Interviewer: The starting design is a 70-residue minibinder against an HTH hxlR-type domain-containing protein from Pseudomonadota.

The target sequence is: MRFQRAIRAITGKWKIEIVCSLVAGPMRFGELRRALPGITQHMLTEQLRDLERNGIVIRTAYAEIPPRVEYALSQAGIDLMPTFATLRDWALRYENQLAG

The binder starts as: SMSKKEIKELIEVLDELIDILEYANKNLKRVKKATKNGKGKKRVQKVIEILDEAIEALERLKKAAEKKLQ

A model of the two together, with the target as the first chain:
């Protein structure tokens, strides 16, 4: 896996906060905005568009009255979380190698 | 074996990784407090624990690399 590319997909203003908010489950735009005090509508829209383009977030529009749009972590976004356990294991192995 | 330059570069990368993960963990703790859903809270807590373990391991690796520079 390209670790640097995965990290860059969630770095930048508000991206980590948005991804972290979605760990708890799917959220609507308004719920995300309320969970992120200080974010503007334009900034949240822009960051969600970037995260969707990068495949980290999935936007789903439900045909209801009124229409409902939800944002959730994609499988790639979900899979990013266990990567930190892999990073832990790598660090432990490399520490042993350096100490030898 | 690694040169002193390569070890210094490793330490800088480790510092950056630790900073990023600590930032993510801080945000996750805030999300946990704001989350009303019990399953969501548990999911967030599990990620916090994984990040804590990763940060600790990276800090240990950083210290080992610093010792190698001596």
């Amino acid at each position: 896996m390209r670790f640097q590319r995965a990290i860059r997909a969630i770095t930048g203003k508000w991206k980590i906060e948005i991804v972290c908010s979605l760990v708890a489950g799917p959220m609507r735009f308004g719920e995300l905005r309320r969970a992120l005090p200080g974010i503007t509508q334009h900034m949240l829209t822009e960051q969600l568009r970037d995260l969707e383009r990068n495949g980290i977030v999935i936007r789903t529009a439900y045909a209801e009255i009124p229409p409902r749009v939800e944002y959730a972590l994609s499988q790639a976004g979900i899979d990013l979380m266990p990567t930190f356990a892999t990073l832990r294991d790598w660090a432990l192995r490399y520490e042993n190698q350096l100490a030898g | 074996s690694m040169s002193k330059k390569e070890i210094k570069e490793l330490i800088e990368v480790l510092d950056e990784l630790i900073d990023i993960l600590e930032y993510a963990n801080k945000n996750l703790k805030r999300v946990k407090k704001a989350t009303k859903n019990g399953k969501g809270k548990k999911r967030v807590q599990k990620v916090i624990e994984i990040l804590d373990e990763a940060i600790e391991a990276l800090e240990r690796l950083k210290k080992a690399a610093e010792k190698k520079l001596q």

How does it sit?

Designer: Two helices lie against the target. On the first, binder Y23, N27, L28 and V31 cover the target's stretch from I16 to V23. The second runs along the target's helix from M81 to L98, with binder L58 and L61 making nonpolar contacts and E53 and R60 forming salt bridges. Every structure and every change in binding described here is a prediction, not a measurement.

Interviewer: What does the binder edit I20T do?

Designer: I20, on the first helix, only grazes target I7. With threonine, predicted affinity is higher, and this design becomes the parent sequence. T20 rests against target I16, binder L17 and A24 meet target L87 and E17 respectively, and binder Y23 hydrogen-bonds to the backbone of target P37. The smaller side chain may let the helix settle closer.

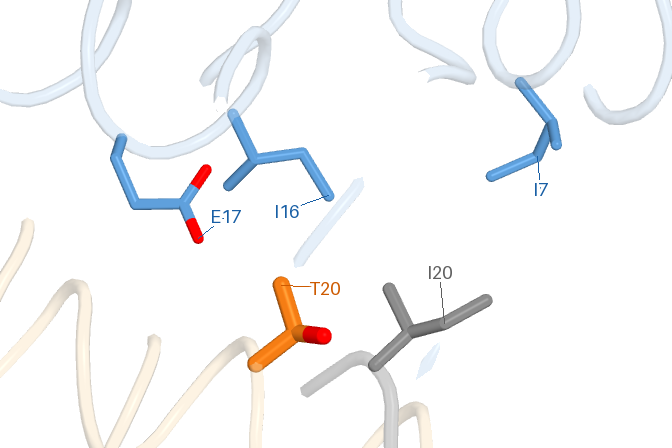
Binder edit I20T, with the old side chain gray, the new one orange, and target I7, I16 and E17 blue. Dashes in these pictures mark polar contacts in a single prediction; the description keeps to bonds found in a majority of the models.

Interviewer: How about L10K, T20Y and L61K together?

Designer: Binder L10 touches target Y94, T20 touches target I16, and L61 sits among target W90, A91, Y94 and E95. This design is predicted to bind far more weakly, with no reliable placement on the target. Putting charges against aromatic rings is a plausible cost, though the bulky tyrosine could also contribute.

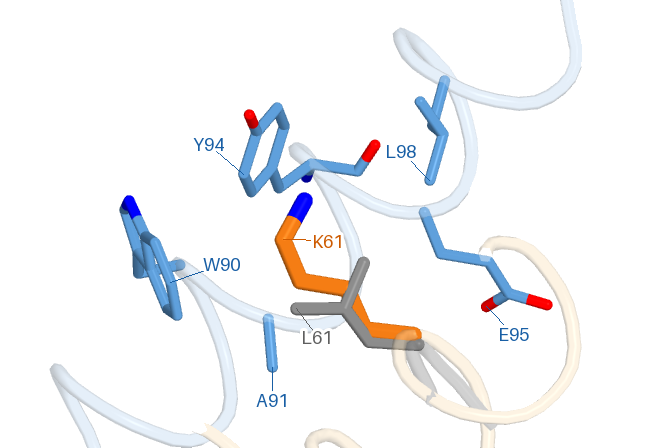
L61K laid onto the parent's pose, beside target W90, A91, Y94, E95 and L98.

Interviewer: And E53G by itself?

Designer: E53, on the second helix, lies against target R88 and forms a salt bridge with it. Predicted affinity is much lower. Glycine hardly reaches the arginine, so the charge pair is gone, and its flexibility may also loosen the helix.

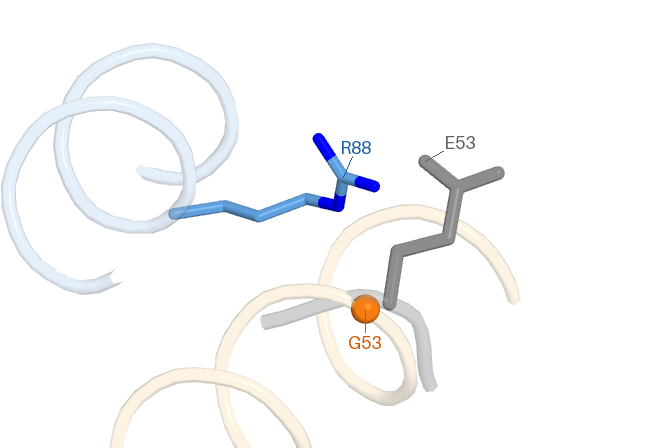
E53G beside target R88.

Interviewer: What happens with N27V?

Designer: In the parent sequence, N27 on the first helix only brushes target E17, A35, L36 and P37. Predicted affinity is about the same, so the edit is not kept. Valine fits against target E17 and C20, but binder Y23 trades contacts and T20 loses target I16. Gains and losses may cancel.

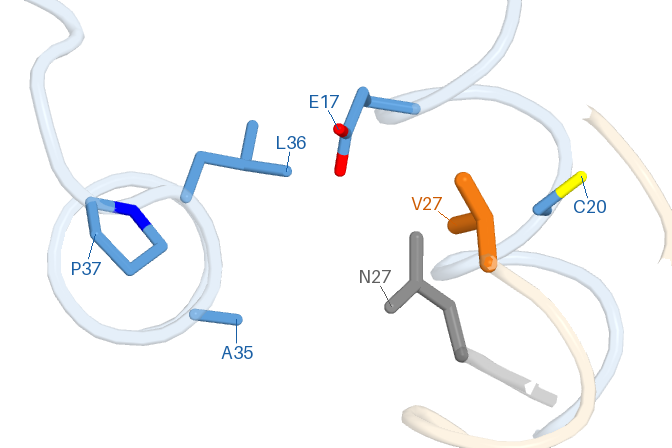
N27V with target E17, C20, A35, L36 and P37.

Interviewer: What about L58S?

Designer: L58, on the second helix, nestles against target L87 and A91. The edit is predicted to weaken binding greatly, and no dependable bound arrangement emerges. Small, polar serine probably cannot fill the nonpolar space that leucine occupies.

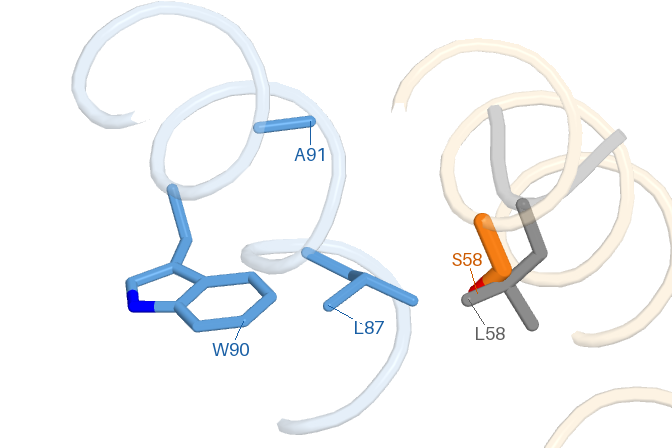
L58S near target L87, W90 and A91.

Interviewer: How does R43K fare?

Designer: R43, on the second helix, hydrogen-bonds to the backbone of target V23 and A24. With lysine, predicted affinity is lower. It keeps the positive charge but only skims target V23, which suggests that arginine's reach and branched hydrogen-bonding group matter more than charge alone.

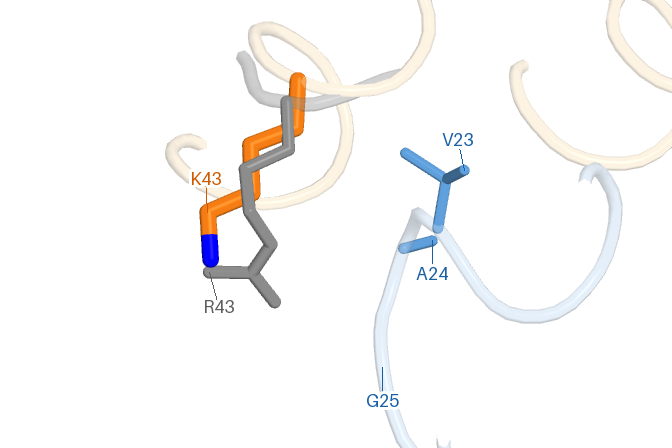
R43K beside target V23, A24 and G25.

Interviewer: What comes of combining L10F, A57G and L61G?

Designer: Binder L10 meets target Y94, A57 meets target R88 and L92, and L61 occupies the patch around target W90 and Y94. Predicted affinity is far lower, and the binder's position is uncertain. Removing the L61 side chain and placing two glycines in one helix are likely costs, but this design cannot separate the edits.

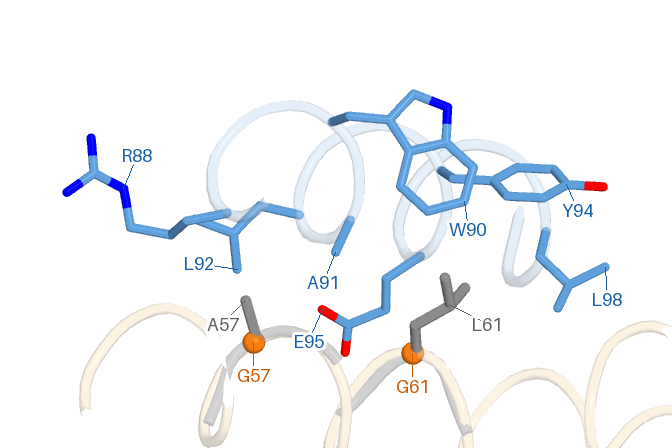
L61G and A57G laid onto the parent's pose, with target residues including R88, W90, L92 and Y94.

Interviewer: And I50L, L51V and E53G?

Designer: All lie on the second helix. I50 contacts target F84 and A85, L51 also contacts target F84, and E53 pairs with target R88. The design is predicted to bind more tightly and becomes the parent sequence, with all three edits. V51 retains target F84, while L50 and G53 touch the target only lightly. On the other helix, Y23 shifts to target I16 and a hydrogen bond with target E17, N27 gains target C20, and T20 loses target I16. Since E53G alone is so costly, its neighbours apparently change what that position needs, perhaps by reseating the binder.

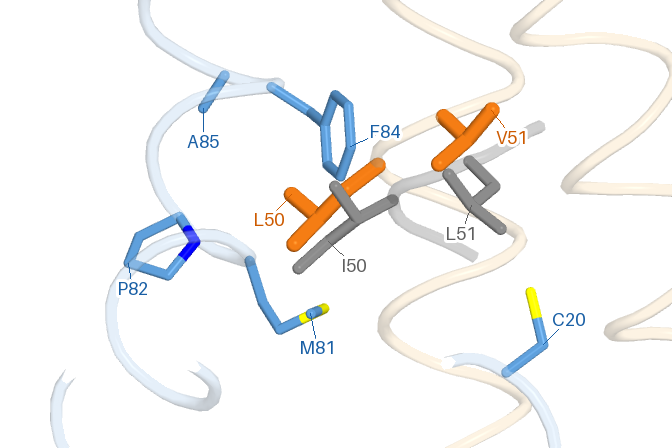
I50L and L51V with target C20, M81, P82, F84 and A85.

Interviewer: What do L21I, L58V and L61F do?

Designer: These binder leucines rest on target F84, on target L87 and A91, and on the target patch from W90 to L98, respectively. Together the edits are predicted to weaken binding sharply. I21 and F61 keep the same partners, but V58 no longer reaches target A91, and binder L10 loses target Y94. All the replacements are hydrophobic, so shape seems to matter too.

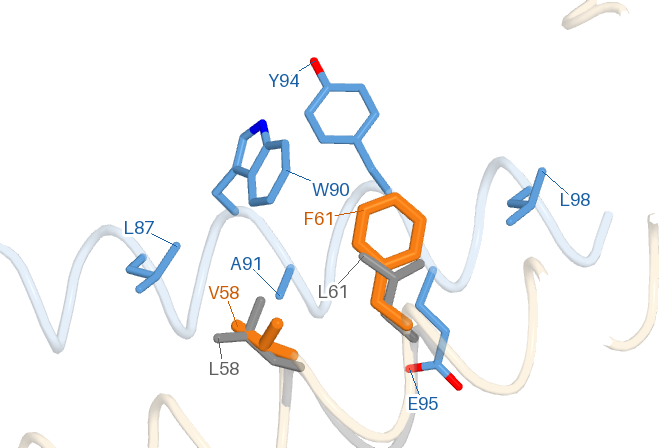
L61F and L58V among target L87, W90, A91, Y94, E95 and L98.

Interviewer: How about V31E, V51I and A64L?

Designer: Binder V31 sits against target C20 and S21, V51 touches target F84, and A64 just brushes target E95 and L98. This design is predicted to bind much more weakly. I51 keeps its partner and L64 gains firmer contact with target E95, L98 and A99, but E31 and binder N27 both lose target C20, and binder Y23 loses its hydrogen bond to target E17. A carboxylate may suit the valine's site poorly, although that edit is not isolated.

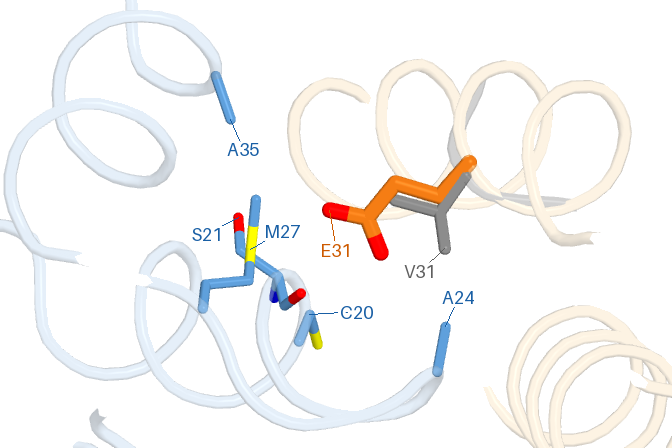
V31E, with the old binder laid onto the new pose, near target C20, S21, A24, M27 and A35.

Interviewer: What does L10F do alone?

Designer: L10, on the first helix, leans on target Y94. Predicted affinity is essentially unchanged, and the parent sequence stays. Phenylalanine reaches target W90 as well, with no evident benefit. That points toward the glycines as the trouble in the earlier design containing L10F.

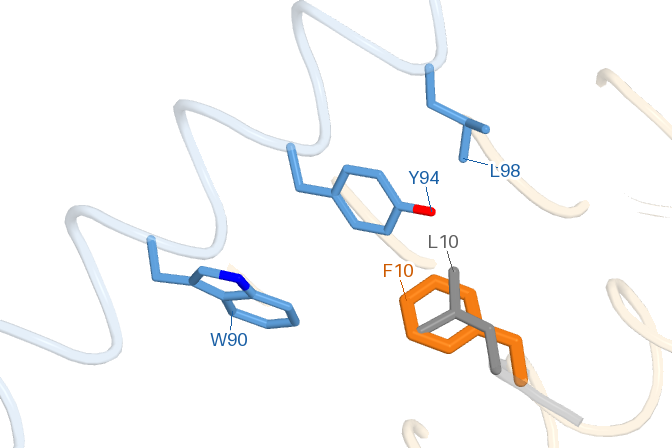
L10F beside target W90, Y94 and L98.

Interviewer: And A57G alone?

Designer: A57 lies against target R88 and L92. The design is predicted to bind about as tightly, and alanine is retained. Glycine only grazes target A91 and L92, so the methyl group looks dispensable. L61G becomes the main suspect in that same combination, though the parent sequence differs and the glycines could compound each other.

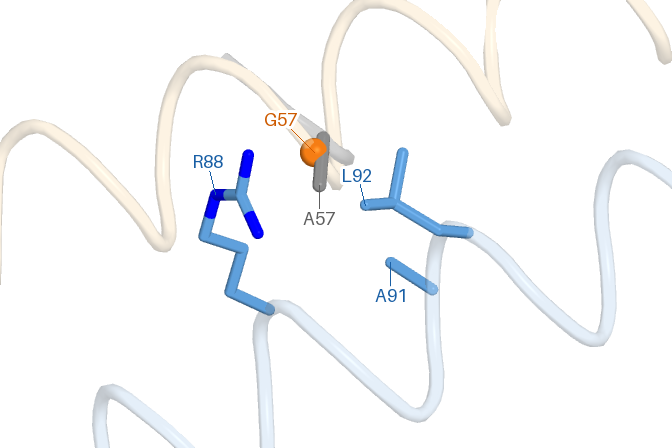
A57G near target R88, A91 and L92.

Interviewer: What happens with N27V, E56D and E59K?

Designer: N27 now touches target E17 and C20, while E56 and E59 on the second helix have no lasting target contact. The edits are predicted to strengthen binding, and all enter the parent sequence. V27 keeps the same partners, and D56 and K59 stay off the interface. Binder R30 gains a salt bridge with target E17, Y23 a hydrogen bond to target K13, and R43 one to the backbone of target A24. N27V alone is neutral in an earlier parent, so the gain may depend on the changed background or the accompanying edits.

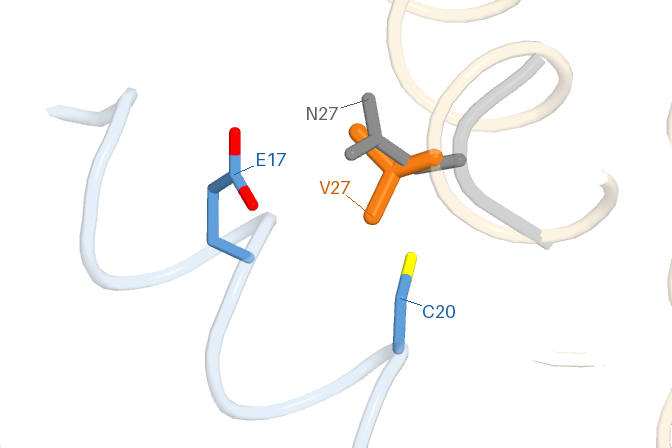
N27V with target E17 and C20.

Interviewer: What about L10W?

Designer: L10 still rests on target Y94. With tryptophan, the design is predicted to bind more weakly. W10 loses that contact and only skims target W90, although binder A64 picks up target L98. Since phenylalanine is tolerated, the likely problem is the larger ring's fit.

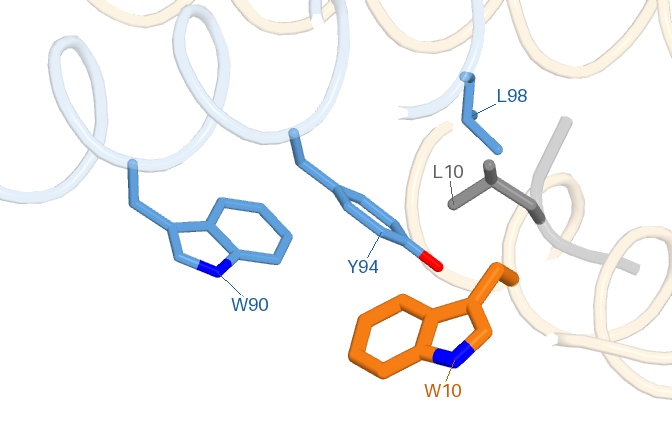
L10W near target W90, Y94 and L98.

Interviewer: How do L10F, V27I and A64I fare?

Designer: Binder L10 contacts target Y94, V27 contacts target E17 and C20, and A64 lightly touches target E95 and L98. Predicted affinity is much lower. F10 adds target W90, I27 keeps its partners, and I64 presses on target E95, L98 and A99. However, the links from binder Y23, R30 and R60 to target K13, E17 and L92, respectively, disappear. Extra bulk at 27 or 64 may displace the helices.

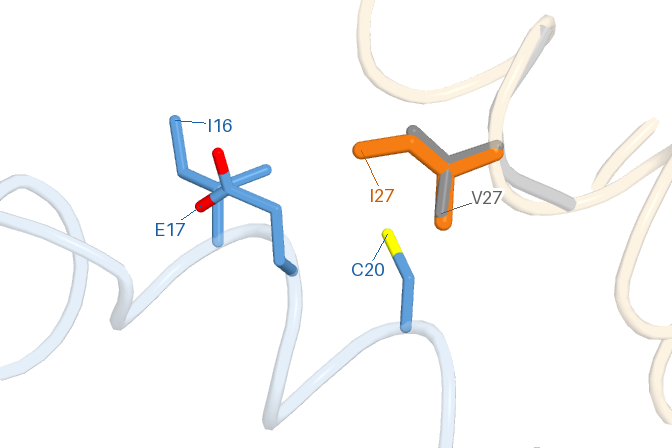
V27I beside target I16, E17 and C20.

Interviewer: And M2H?

Designer: M2, in the loop at the binder's start, scarcely reaches target Y94 and L98. Predicted affinity holds about level, so methionine stays. Histidine settles against target Y94, but a contact from a probably mobile chain end may be worth little.

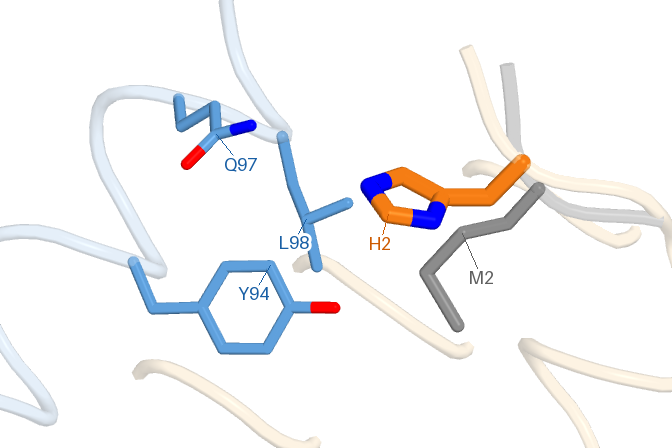
M2H with target Y94, Q97 and L98.

Interviewer: What comes of L17F, L28D and V44S?

Designer: On the first helix, L17 meets target L87 and L28 meets target C20 and V23. On the second, V44 meets target V23 and A24. The combination is predicted to weaken binding severely, leaving no trustworthy model of the complex. Aspartate and serine probably spoil the nonpolar cover around target V23, and phenylalanine may crowd its own site.

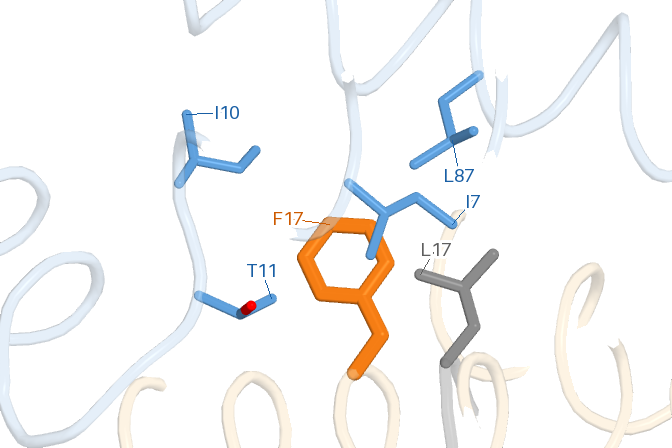
L17F near target I7, I10, T11 and L87.

Interviewer: Which design is best overall?

Designer: The one carrying I20T, N27V, I50L, L51V, E53G, E56D and E59K. It is predicted to bind far more tightly than the start, with a confidently modelled interface.

Its sequence is: SMSKKEIKELIEVLDELIDTLEYANKVLKRVKKATKNGKGKKRVQKVIELVDGAIDALKRLKKAAEKKLQ

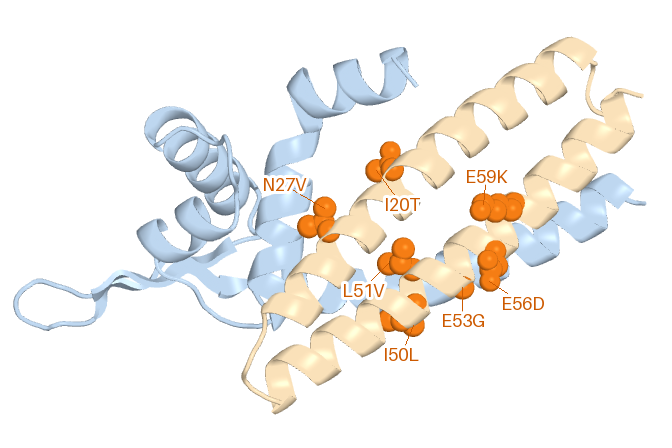
The final complex, with the target pale blue, the binder pale orange, and side chains that differ from the start as orange spheres.

Interviewer: So what does this target want from a binder?

Designer: The predictions favor closely fitted nonpolar side chains on two surfaces. Along the target's helix from M81 to L98, they favor binder leucines at 17, 21, 58 and 61, with compact V47, V51 and A54. The clearest evidence is for L58. Around target C20 to A24, they favor binder V27, L28, V31 and V44, though that evidence comes mostly from combined edits.

Polar contacts frame these surfaces in the best model: binder R43 holds the backbone of target V23 and A24, Y23 and R30 engage target E17, and R60 pairs with target E95. Of these binder residues, only R43 is probed directly. At binder position 20, threonine is favored over isoleucine, and position 10 accepts leucine or phenylalanine.

The predictions disfavor lysine at 43, tryptophan at 10, and designs that put charged or small polar residues into the nonpolar patches. Bulk at 64 also deserves caution, since it appears only in combinations with much lower predicted affinity, despite adding contact. Each edit is best judged alongside its neighbours, as glycine at 53 is costly alone yet belongs to the best design.